Client: The target is a response regulator transcription factor from Actinomycetes, possibly just one domain of it. Its sequence is: MGAAREVLLAEPGLDREACAAVVAGAGLPRPPRAWPCELTDREVDVLRLAARGLTNRAIAGALGVAERTVGHHLAHVYDKTGRRTRAGAAVFAMEHGLLPG

My starting binder is an antibody Fv: VH: EVQLQESGPSLVKPSQTLSLTCSVTGDSRSLYNWSWIRKFPGNKLEYMGYIDDLGGTGYHPSLKSRISITRDTSKNQHYLQLSSVTTEDTATYYCANLGDDYWGEGTLVTVSA VL: DIVLTQSPATLSVTPGDSVSLSCRASQSVNDLLHWYQQKSHESPRLLIKYASELVSGIPSRFSGSGSGTDFTLSINSVETEDFGMYFCQQVLSSLHTFGGGTKLEIK

The predicted pose of the binder on its target:
Amino acid sequence: MGAAREVLLAEPGLDREACAAVVAGAGLPRPPRAWPCELTDREVDVLRLAARGLTNRAIAGALGVAERTVGHHLAHVYDKTGRRTRAGAAVFAMEHGLLPG
Amino acid sequence: EVQLQESGPSLVKPSQTLSLTCSVTGDSRSLYNWSWIRKFPGNKLEYMGYIDDLGGTGYHPSLKSRISITRDTSKNQHYLQLSSVTTEDTATYYCANLGDDYWGEGTLVTVSA
Amino acid sequence: DIVLTQSPATLSVTPGDSVSLSCRASQSVNDLLHWYQQKSHESPRLLIKYASELVSGIPSRFSGSGSGTDFTLSINSVETEDFGMYFCQQVLSSLHTFGGGTKLEIK
Repeated sequence: MGAAREVLLAEPGLDREACAAVVAGAGLPRPPRAWPCELTDREVDVLRLAARGLTNRAIAGALGVAERTVGHHLAHVYDKTGRRTRAGAAVFAMEHGLLPG
Repeated sequence: EVQLQESGPSLVKPSQTLSLTCSVTGDSRSLYNWSWIRKFPGNKLEYMGYIDDLGGTGYHPSLKSRISITRDTSKNQHYLQLSSVTTEDTATYYCANLGDDYWGEGTLVTVSA
Repeated sequence: DIVLTQSPATLSVTPGDSVSLSCRASQSVNDLLHWYQQKSHESPRLLIKYASELVSGIPSRFSGSGSGTDFTLSINSVETEDFGMYFCQQVLSSLHTFGGGTKLEIK
């Protein structure tokens, strides 16, 4: 978690207001993970798969959820990161070190 | 750390409704799907369906008229109901969170007259 | 629906042998295929994610390969603890399907 926080601090996003709120909350409570822009674990999982180029249907399959649930989580990702497109969200994930491996 | 446990009857008569409960303990706040899977005699697995963190459901087409998966988030429990059972529904039933590979121990349900 | 055909149905081996288990999909599932092990009286255990990603804690003698419609699970130097059922699972859609399984048994 510390490495992801340091990447956030070093990589100011396009939506600085949302990212600044996450940095300001750096003394985080439970759970111990702190994702940028107050993204939830679910939203990060969706974002990671979207950044890999999976369609909403394929993301739904990989996570075992309804396709509309994927759409809901992506909409929240867009709101929280200030990115307005799938490509922009994918760039956000790359810039902030959210992609596995 | 997360534990799943199935509970319910082990014997059900044909034409009745099979009702099972999955109880989830431990820190499950990051989990967002709950699935039911069954294993038939002969070691065949069938994915029955799921309910997700927003109440979205999906059911196996062969079961769609007979299956219902619901949840009670305040009790951290998920439920399977399978109506109009026949002897072909005899199986070991598992609840699972497949994203993080959490499975219950499984419960054998026998359907017989 | 997407049908997964596993072969062989049964594979009898001596500990120390190396083996390969096949899973074929009725249509492309890209790399969205998982492998599970299920020993007698146990719940399934995930071994391989996304065709080739070894799950943390799974011995390195297990490996997965393939994409599209043809997938292989390989076990180098089978150990006595490896005997049991092996299943593939497609996760291209949220209504997953499992293969019919391969039973790995002692010769």

Where does it sit?

Consultant: On a mostly helical surface that includes R42, D45, R57, T69, H72 and H73, along with the loop G64, V65 and A66. Every structure and binding effect I describe is computed, and none is measured. H: and L: mark the binder's heavy and light chains, target residues have no prefix, and numbering is sequential along each chain.

Client: Assuming the H:N33L candidate were built, would it beat the starting design?

Consultant: Probably not; it is predicted to fall far short. H:N33, in CDR-H1, rests against G64, and with leucine no reliable bound structure emerges. Glycine leaves its backbone exposed, which may suit a small polar neighbour better than a hydrophobic one.

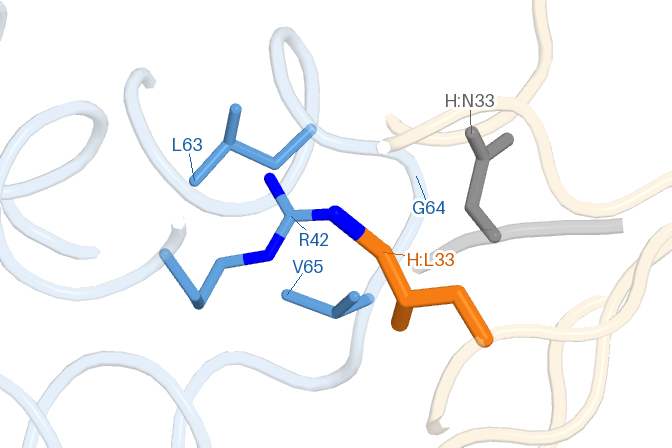
H:N33L near target G64 and V65, with the old side chain gray, the new one orange and target residues blue. Dashes in these pictures mark polar contacts in a single prediction; the text goes by what most predictions agree on, which may be fewer bonds.

Client: Is weaker binding predicted for H:R29Y, H:D52S and H:G56S together?

Consultant: Yes, far weaker binding is predicted, and the model cannot place the antibody with confidence. In the starting design, H:R29 makes a backbone hydrogen bond to R42, and H:G56 grazes A66 and R68. H:D52, in CDR-H2, packs against V65 and T69 and hydrogen-bonds to T69 and the A66 backbone. Serine might not reach those partners, but the three substitutions cannot be judged separately.

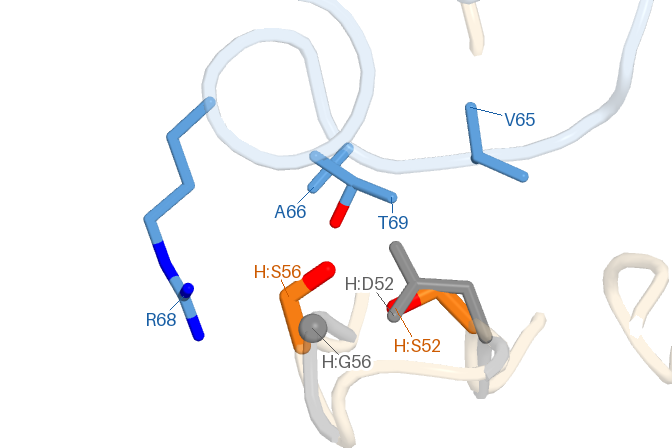
H:D52S and H:G56S overlaid on the earlier pose, near V65, A66, R68 and T69.

Client: If H:R29K, H:G56Y and L:S94D were made, would binding suffer?

Consultant: No, predicted binding improves, and this becomes the current lead. H:K29 keeps the backbone bond to R42. H:Y56 lies against A66 and R68, offering a broad ring where glycine had no side chain. L:D94, in CDR-L3, turns a glancing contact with A60 into a closer one. Elsewhere, the light chain gains packing on R57, A58 and A62, while L:V91 loses its packing and backbone bond with A62. The tyrosine is a plausible contributor, but the credit belongs to the set.

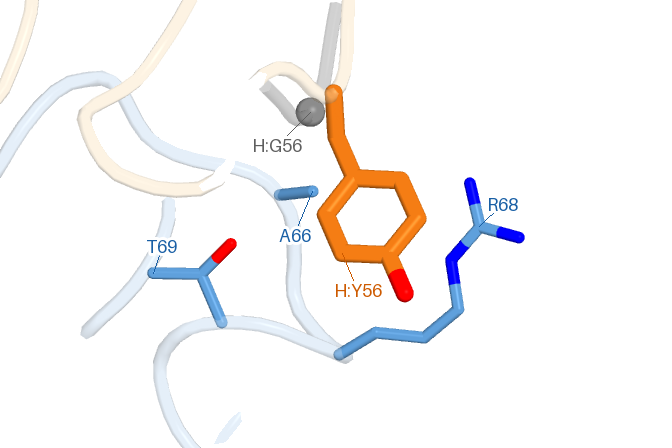
H:G56Y beside A66, R68 and T69.

Client: Would you expect L:S93D to loosen the hold on the target?

Consultant: No, the modelled hold is about the same, so the current lead stays. L:S93 already touches R57, and aspartate adds a salt bridge to it. The cost of pulling both charges away from water may cancel the attraction.

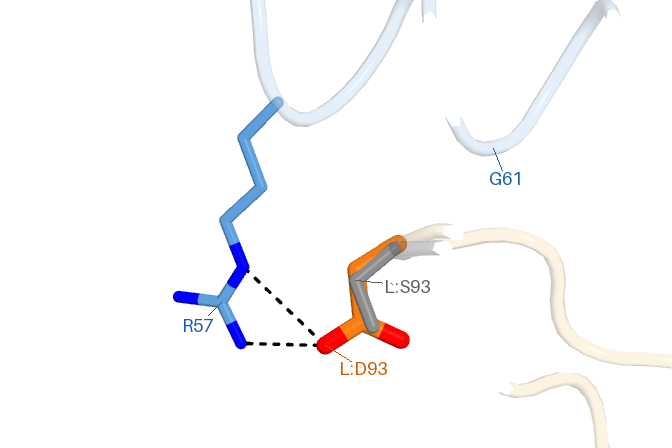
L:S93D with R57 and G61.

Client: Claim: the H:S30N candidate and the current lead are predicted to bind about equally. True or false?

Consultant: True, by prediction, and serine stays. In CDR-H1, H:S30 only brushes D41, whereas asparagine packs against it and forms a hydrogen bond. That bond may simply replace one that water already supplies.

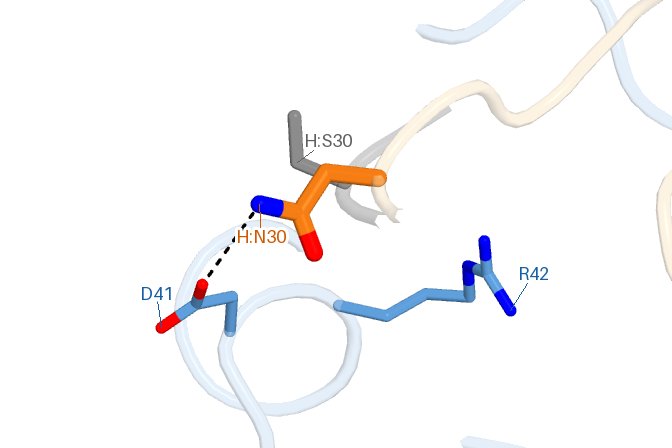
H:S30N with D41 and R42.

Client: Assuming L:H96Y were built, would it beat the current lead?

Consultant: Most likely, yes; it is predicted to bind better and is carried forward. L:H96, in CDR-L3, hydrogen-bonds to the G61 backbone. Tyrosine keeps that bond, adds one to the G64 backbone and packs on G61. Its longer reach and hydroxyl seem well suited to the backbone these glycines expose. H:L54 also gains contact with H73, though some packing on A58, A62 and G64 is lost elsewhere.

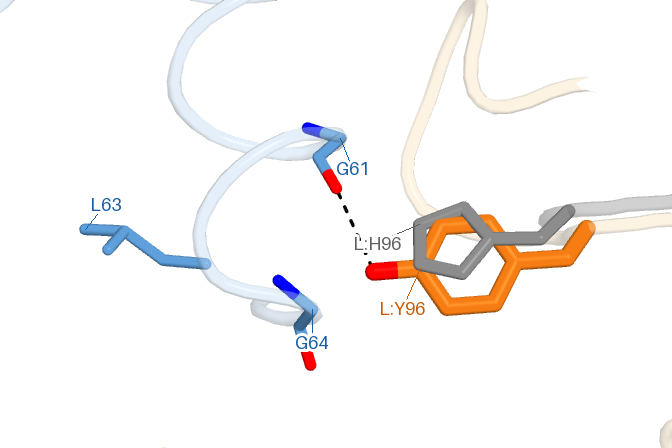
L:H96Y beside G61, L63 and G64.

Client: Would the L:Y50M candidate be expected to bind less well than the current lead?

Consultant: Yes, weaker binding is expected, so tyrosine stays. L:Y50, in CDR-L2, only skims A62, and methionine makes similarly faint contact with R52, L54 and A62. L:E53 gains a salt bridge to R52, but L:L92 and L:S93 come away from R57, and H:L54 from H73. The ring may help position the neighbouring loops.

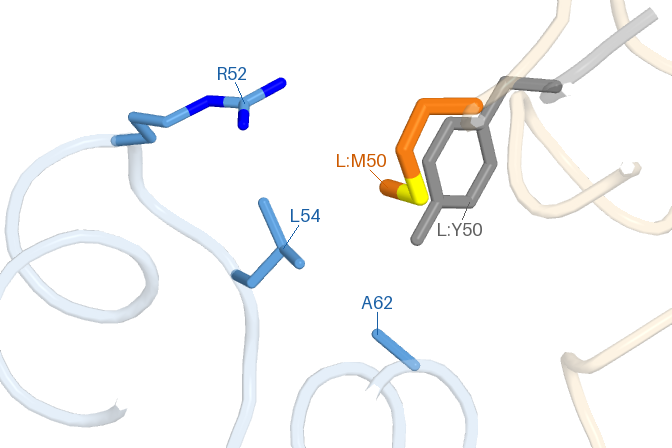
L:Y50M near target R52, L54 and A62.

Client: If H:K29N, H:L54F and H:Y56Q were made, would binding suffer?

Consultant: Yes, predicted binding suffers, and none is kept. H:N29 retains the backbone bond to R42. In CDR-H2, H:F54 keeps leucine's contacts with T69, H72 and H73 and extends to H76, while H:Q56 still touches A66 but loses R68. Giving up the tyrosine's packing could matter, as could the removed charge or the added bulk; this candidate cannot tell them apart.

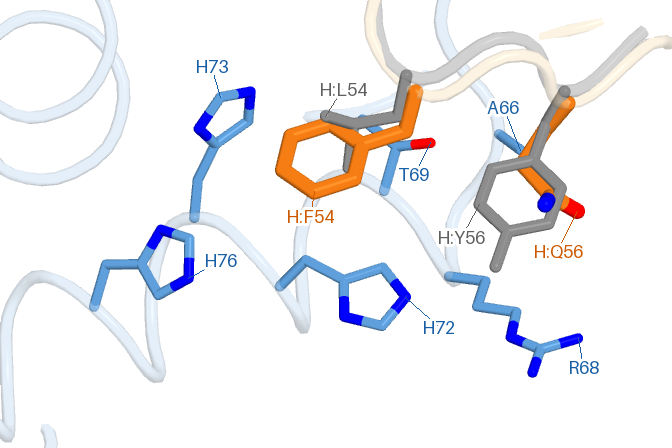
H:L54F and H:Y56Q near A66, R68, T69, H72, H73 and H76.

Client: Would you expect H:K29R to loosen the hold?

Consultant: No, the computed hold is essentially unchanged, and lysine stays. Both residues are long and positive, and both bond to R42 through the backbone. This suggests that the earlier three-part gain owed little to H:R29K.

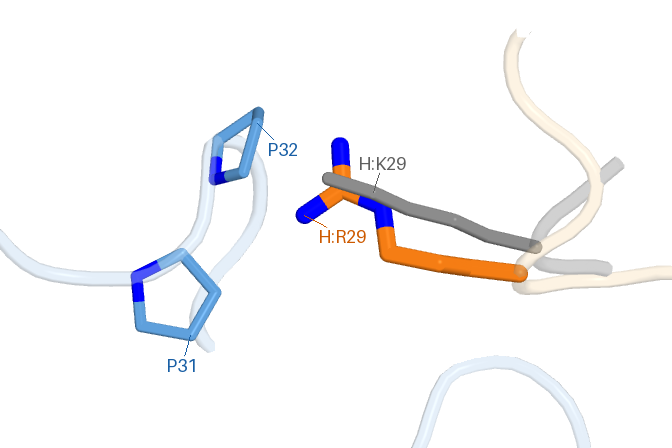
H:K29R with target P31 and P32.

Client: Claim: a candidate with H:L54N, H:G99L and L:Y96F is predicted to bind about as well as the current lead. True or false?

Consultant: False; it is predicted to bind far worse, with no trustworthy docked arrangement. Asparagine replaces a hydrophobic residue lying on T69, H72 and H73. Leucine adds bulk in CDR-H3, where H:G99 just reaches A62. Phenylalanine lacks the hydroxyl that presumably bonds L:Y96 to the G61 and G64 backbone. Any of these could be responsible.

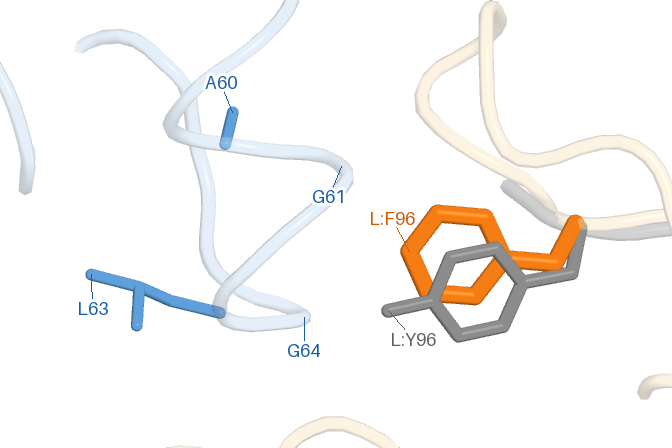
L:Y96F overlaid on the earlier pose, near A60, G61, L63 and G64.

Client: Assuming H:D52L were built, would it beat the current lead?

Consultant: Probably not; predicted binding is far weaker, and the complex has no dependable geometry. Leucine is close to aspartate in size, but its side chain cannot hydrogen-bond to T69 or the A66 backbone. Hydrophobic contact with V65 would apparently be no substitute.

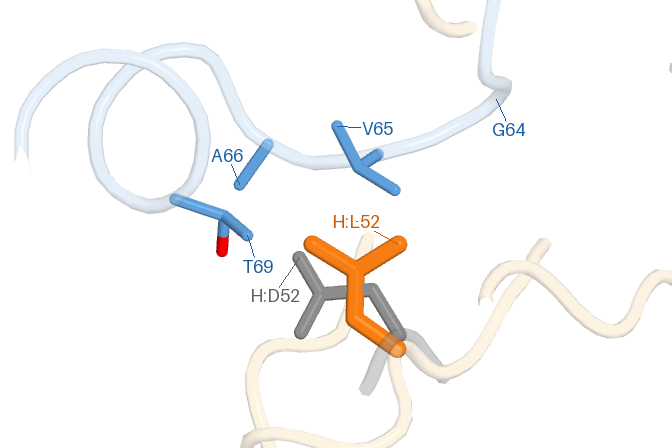
H:D52L overlaid on the earlier pose, near G64, V65, A66 and T69.

Client: Is weaker binding expected from H:L54I?

Consultant: Yes, much weaker binding is predicted. Isoleucine still packs on T69 and H72 but loses H73, a small difference that hardly explains so large a drop. It branches closer to the backbone than leucine does, which may strain this part of CDR-H2.

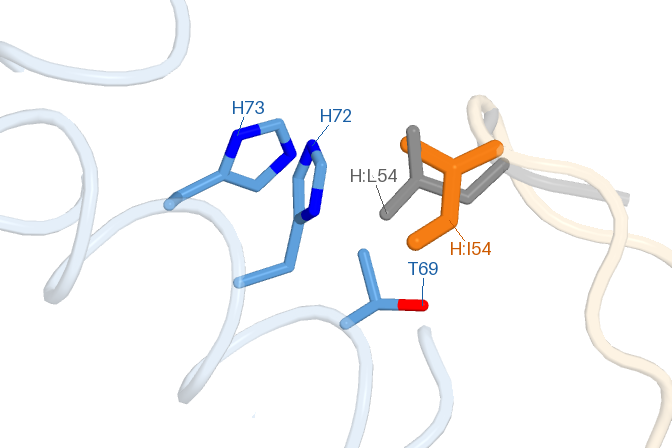
H:L54I against T69, H72 and H73.

Client: If H:S30R, H:N33E and H:D52N were made, would binding suffer?

Consultant: Yes, severely in the prediction, which finds no convincing way to dock the antibody. In the current lead, H:S30 grazes R42, so arginine could bring like charges together. H:N33 packs on G64 and bonds to its backbone, whereas glutamate is longer and cannot donate a hydrogen bond. H:D52N removes the charge beside A66 and T69. Their separate effects are unresolved here.

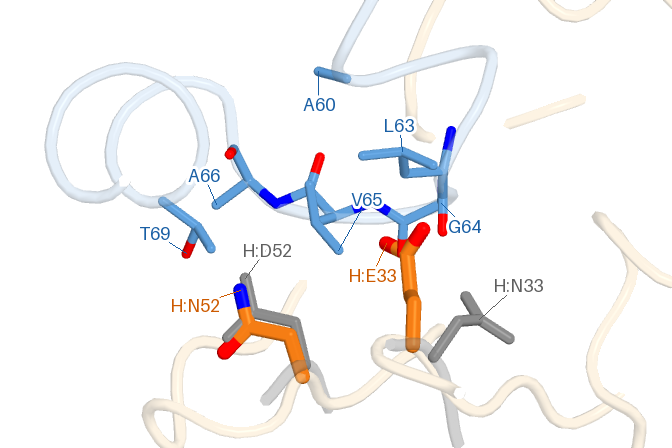
H:D52N and H:N33E overlaid on the earlier pose, near G64, V65, A66 and T69.

Client: Would you expect H:K29D to loosen the hold?

Consultant: Yes, the modelled hold loosens greatly. The backbone bond to R42 survives, and H:Y50 gains contact with G64, while H:L54 leaves H73 and L:L92 leaves R57. These shifts do not clearly account for the result. Since lysine and arginine perform alike, the charge reversal or the shorter side chain may be the cause.

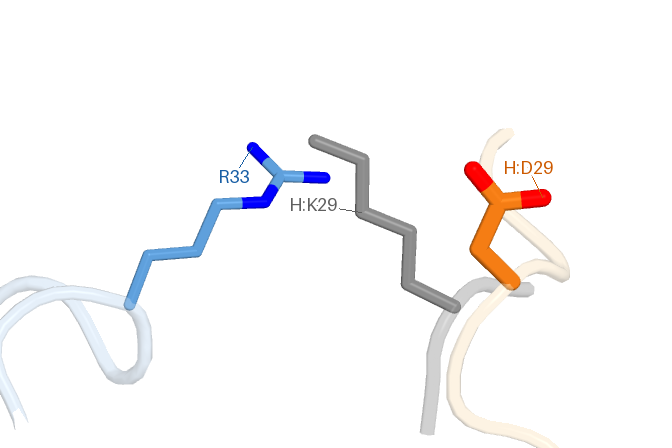
H:K29D with target R33.

Client: Claim: the H:Y50S candidate and the current lead are predicted to bind about equally. True or false?

Consultant: False; its predicted binding is far worse. H:Y50, in CDR-H2, covers V65 and A66 and hydrogen-bonds to the A66 backbone. Serine manages only a faint touch on G64. H:N33 also switches its backbone partner from G64 to L63, and contacts with H73 and R57 are lost. Serine retains a hydroxyl, but seemingly needs the ring to carry it to the loop.

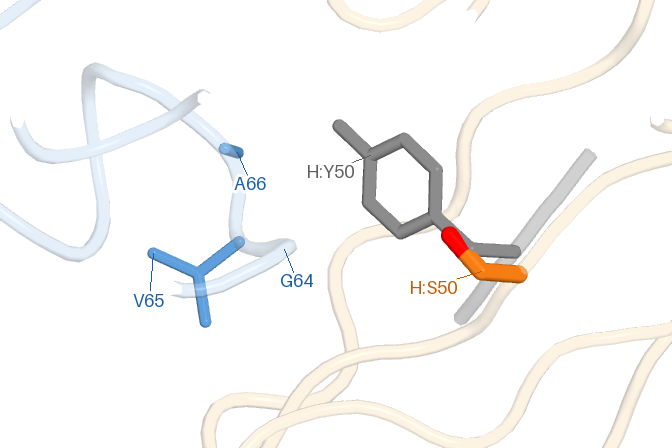
H:Y50S near G64, V65 and A66.

Client: Assuming H:D52N were built on its own, would it beat the current lead?

Consultant: Probably not; it is expected to fall far short, with no credible binding position. Asparagine has nearly aspartate's shape, but is neutral and replaces an accepting oxygen with a donor group. Together with the leucine result, this suggests that T69 and the A66 backbone favor a carboxylate.

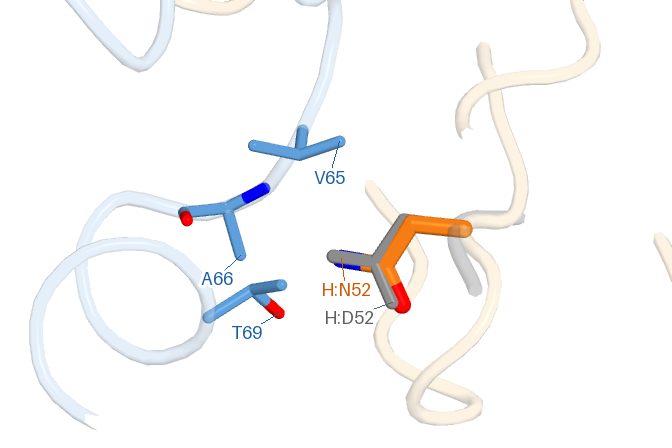
H:D52N overlaid on the earlier pose, near V65, A66 and T69.

Client: Would the H:Y32F candidate be expected to bind less well?

Consultant: No; better binding is predicted, and it becomes the current lead. H:Y32, in CDR-H1, packs among R42, D45, L63 and V65 and hydrogen-bonds to D45. Phenylalanine gives up that bond, keeps the packing and also reaches V46. Elsewhere, H:Y50 regains G64 and H:L54 loses H73. This partly hydrophobic pocket may reward a snug ring more than a buried hydroxyl.

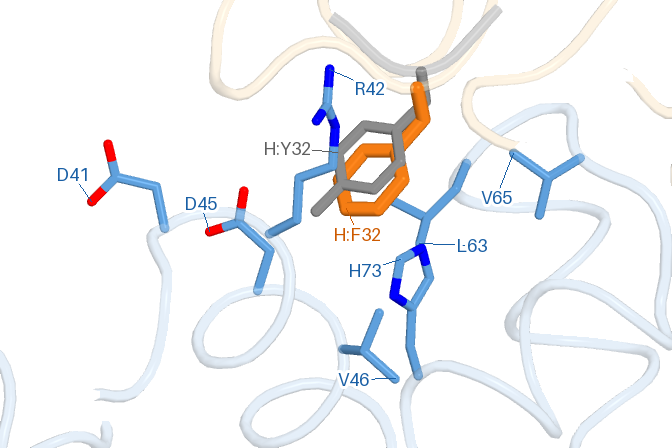
H:Y32F among R42, D45, V46, L63 and V65.

Client: If H:D53S were made, would binding suffer?

Consultant: Yes, predicted binding suffers badly, so aspartate stays. H:D53, in CDR-H2, packs against R42, forms a salt bridge with it and hydrogen-bonds to H73. Serine loses all of this and merely brushes T69 and H73. It appears too short, and lacks the charge, to link R42 and H73.

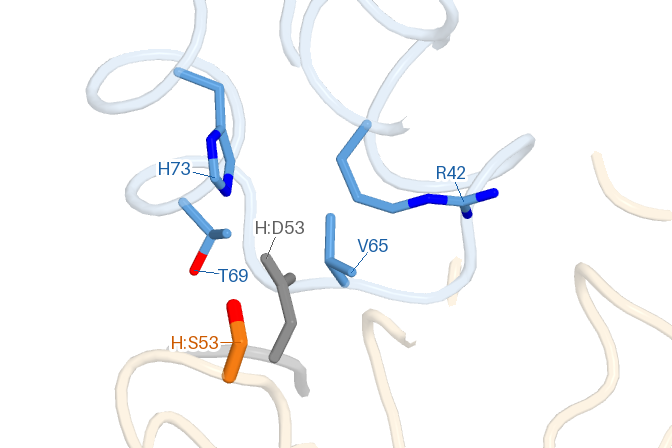
H:D53S near R42, V65, T69 and H73.

Client: Which design is best overall?

Consultant: The one carrying H:R29K, H:Y32F, H:G56Y, L:S94D and L:H96Y. It is predicted to bind far better than the start, with a confidently modelled interface. Its sequence is: VH: EVQLQESGPSLVKPSQTLSLTCSVTGDSKSLFNWSWIRKFPGNKLEYMGYIDDLGYTGYHPSLKSRISITRDTSKNQHYLQLSSVTTEDTATYYCANLGDDYWGEGTLVTVSA VL: DIVLTQSPATLSVTPGDSVSLSCRASQSVNDLLHWYQQKSHESPRLLIKYASELVSGIPSRFSGSGSGTDFTLSINSVETEDFGMYFCQQVLSDLYTFGGGTKLEIK

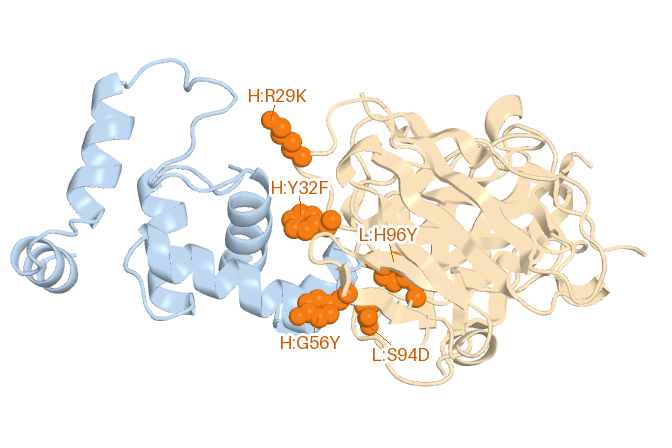
The final complex, with the target pale blue, the binder pale orange and side chains that differ from the start as orange spheres.

Client: What does this target want from a binder?

Consultant: The predictions favor polar groups matched to the exposed backbone from G61 to A66: asparagine at H:33, aspartate at H:52, and tyrosines at H:50 and L:96. They favor aspartate at H:53 facing R42 and H73, phenylalanine at H:32 by V46, L63 and V65, and leucine at H:54 on T69 and H72. Lysine or arginine suits H:29. Tyrosine at H:56 covers A66 and R68, though its benefit is not isolated.

They argue against replacing either CDR-H2 aspartate, even with asparagine at H:52, and against leucine at H:33, serine at H:50, isoleucine at H:54, aspartate at H:29 and methionine at L:50. Extra polar bonds to D41 or R57 bring no predicted gain, so a new contact alone is weak evidence of a better design.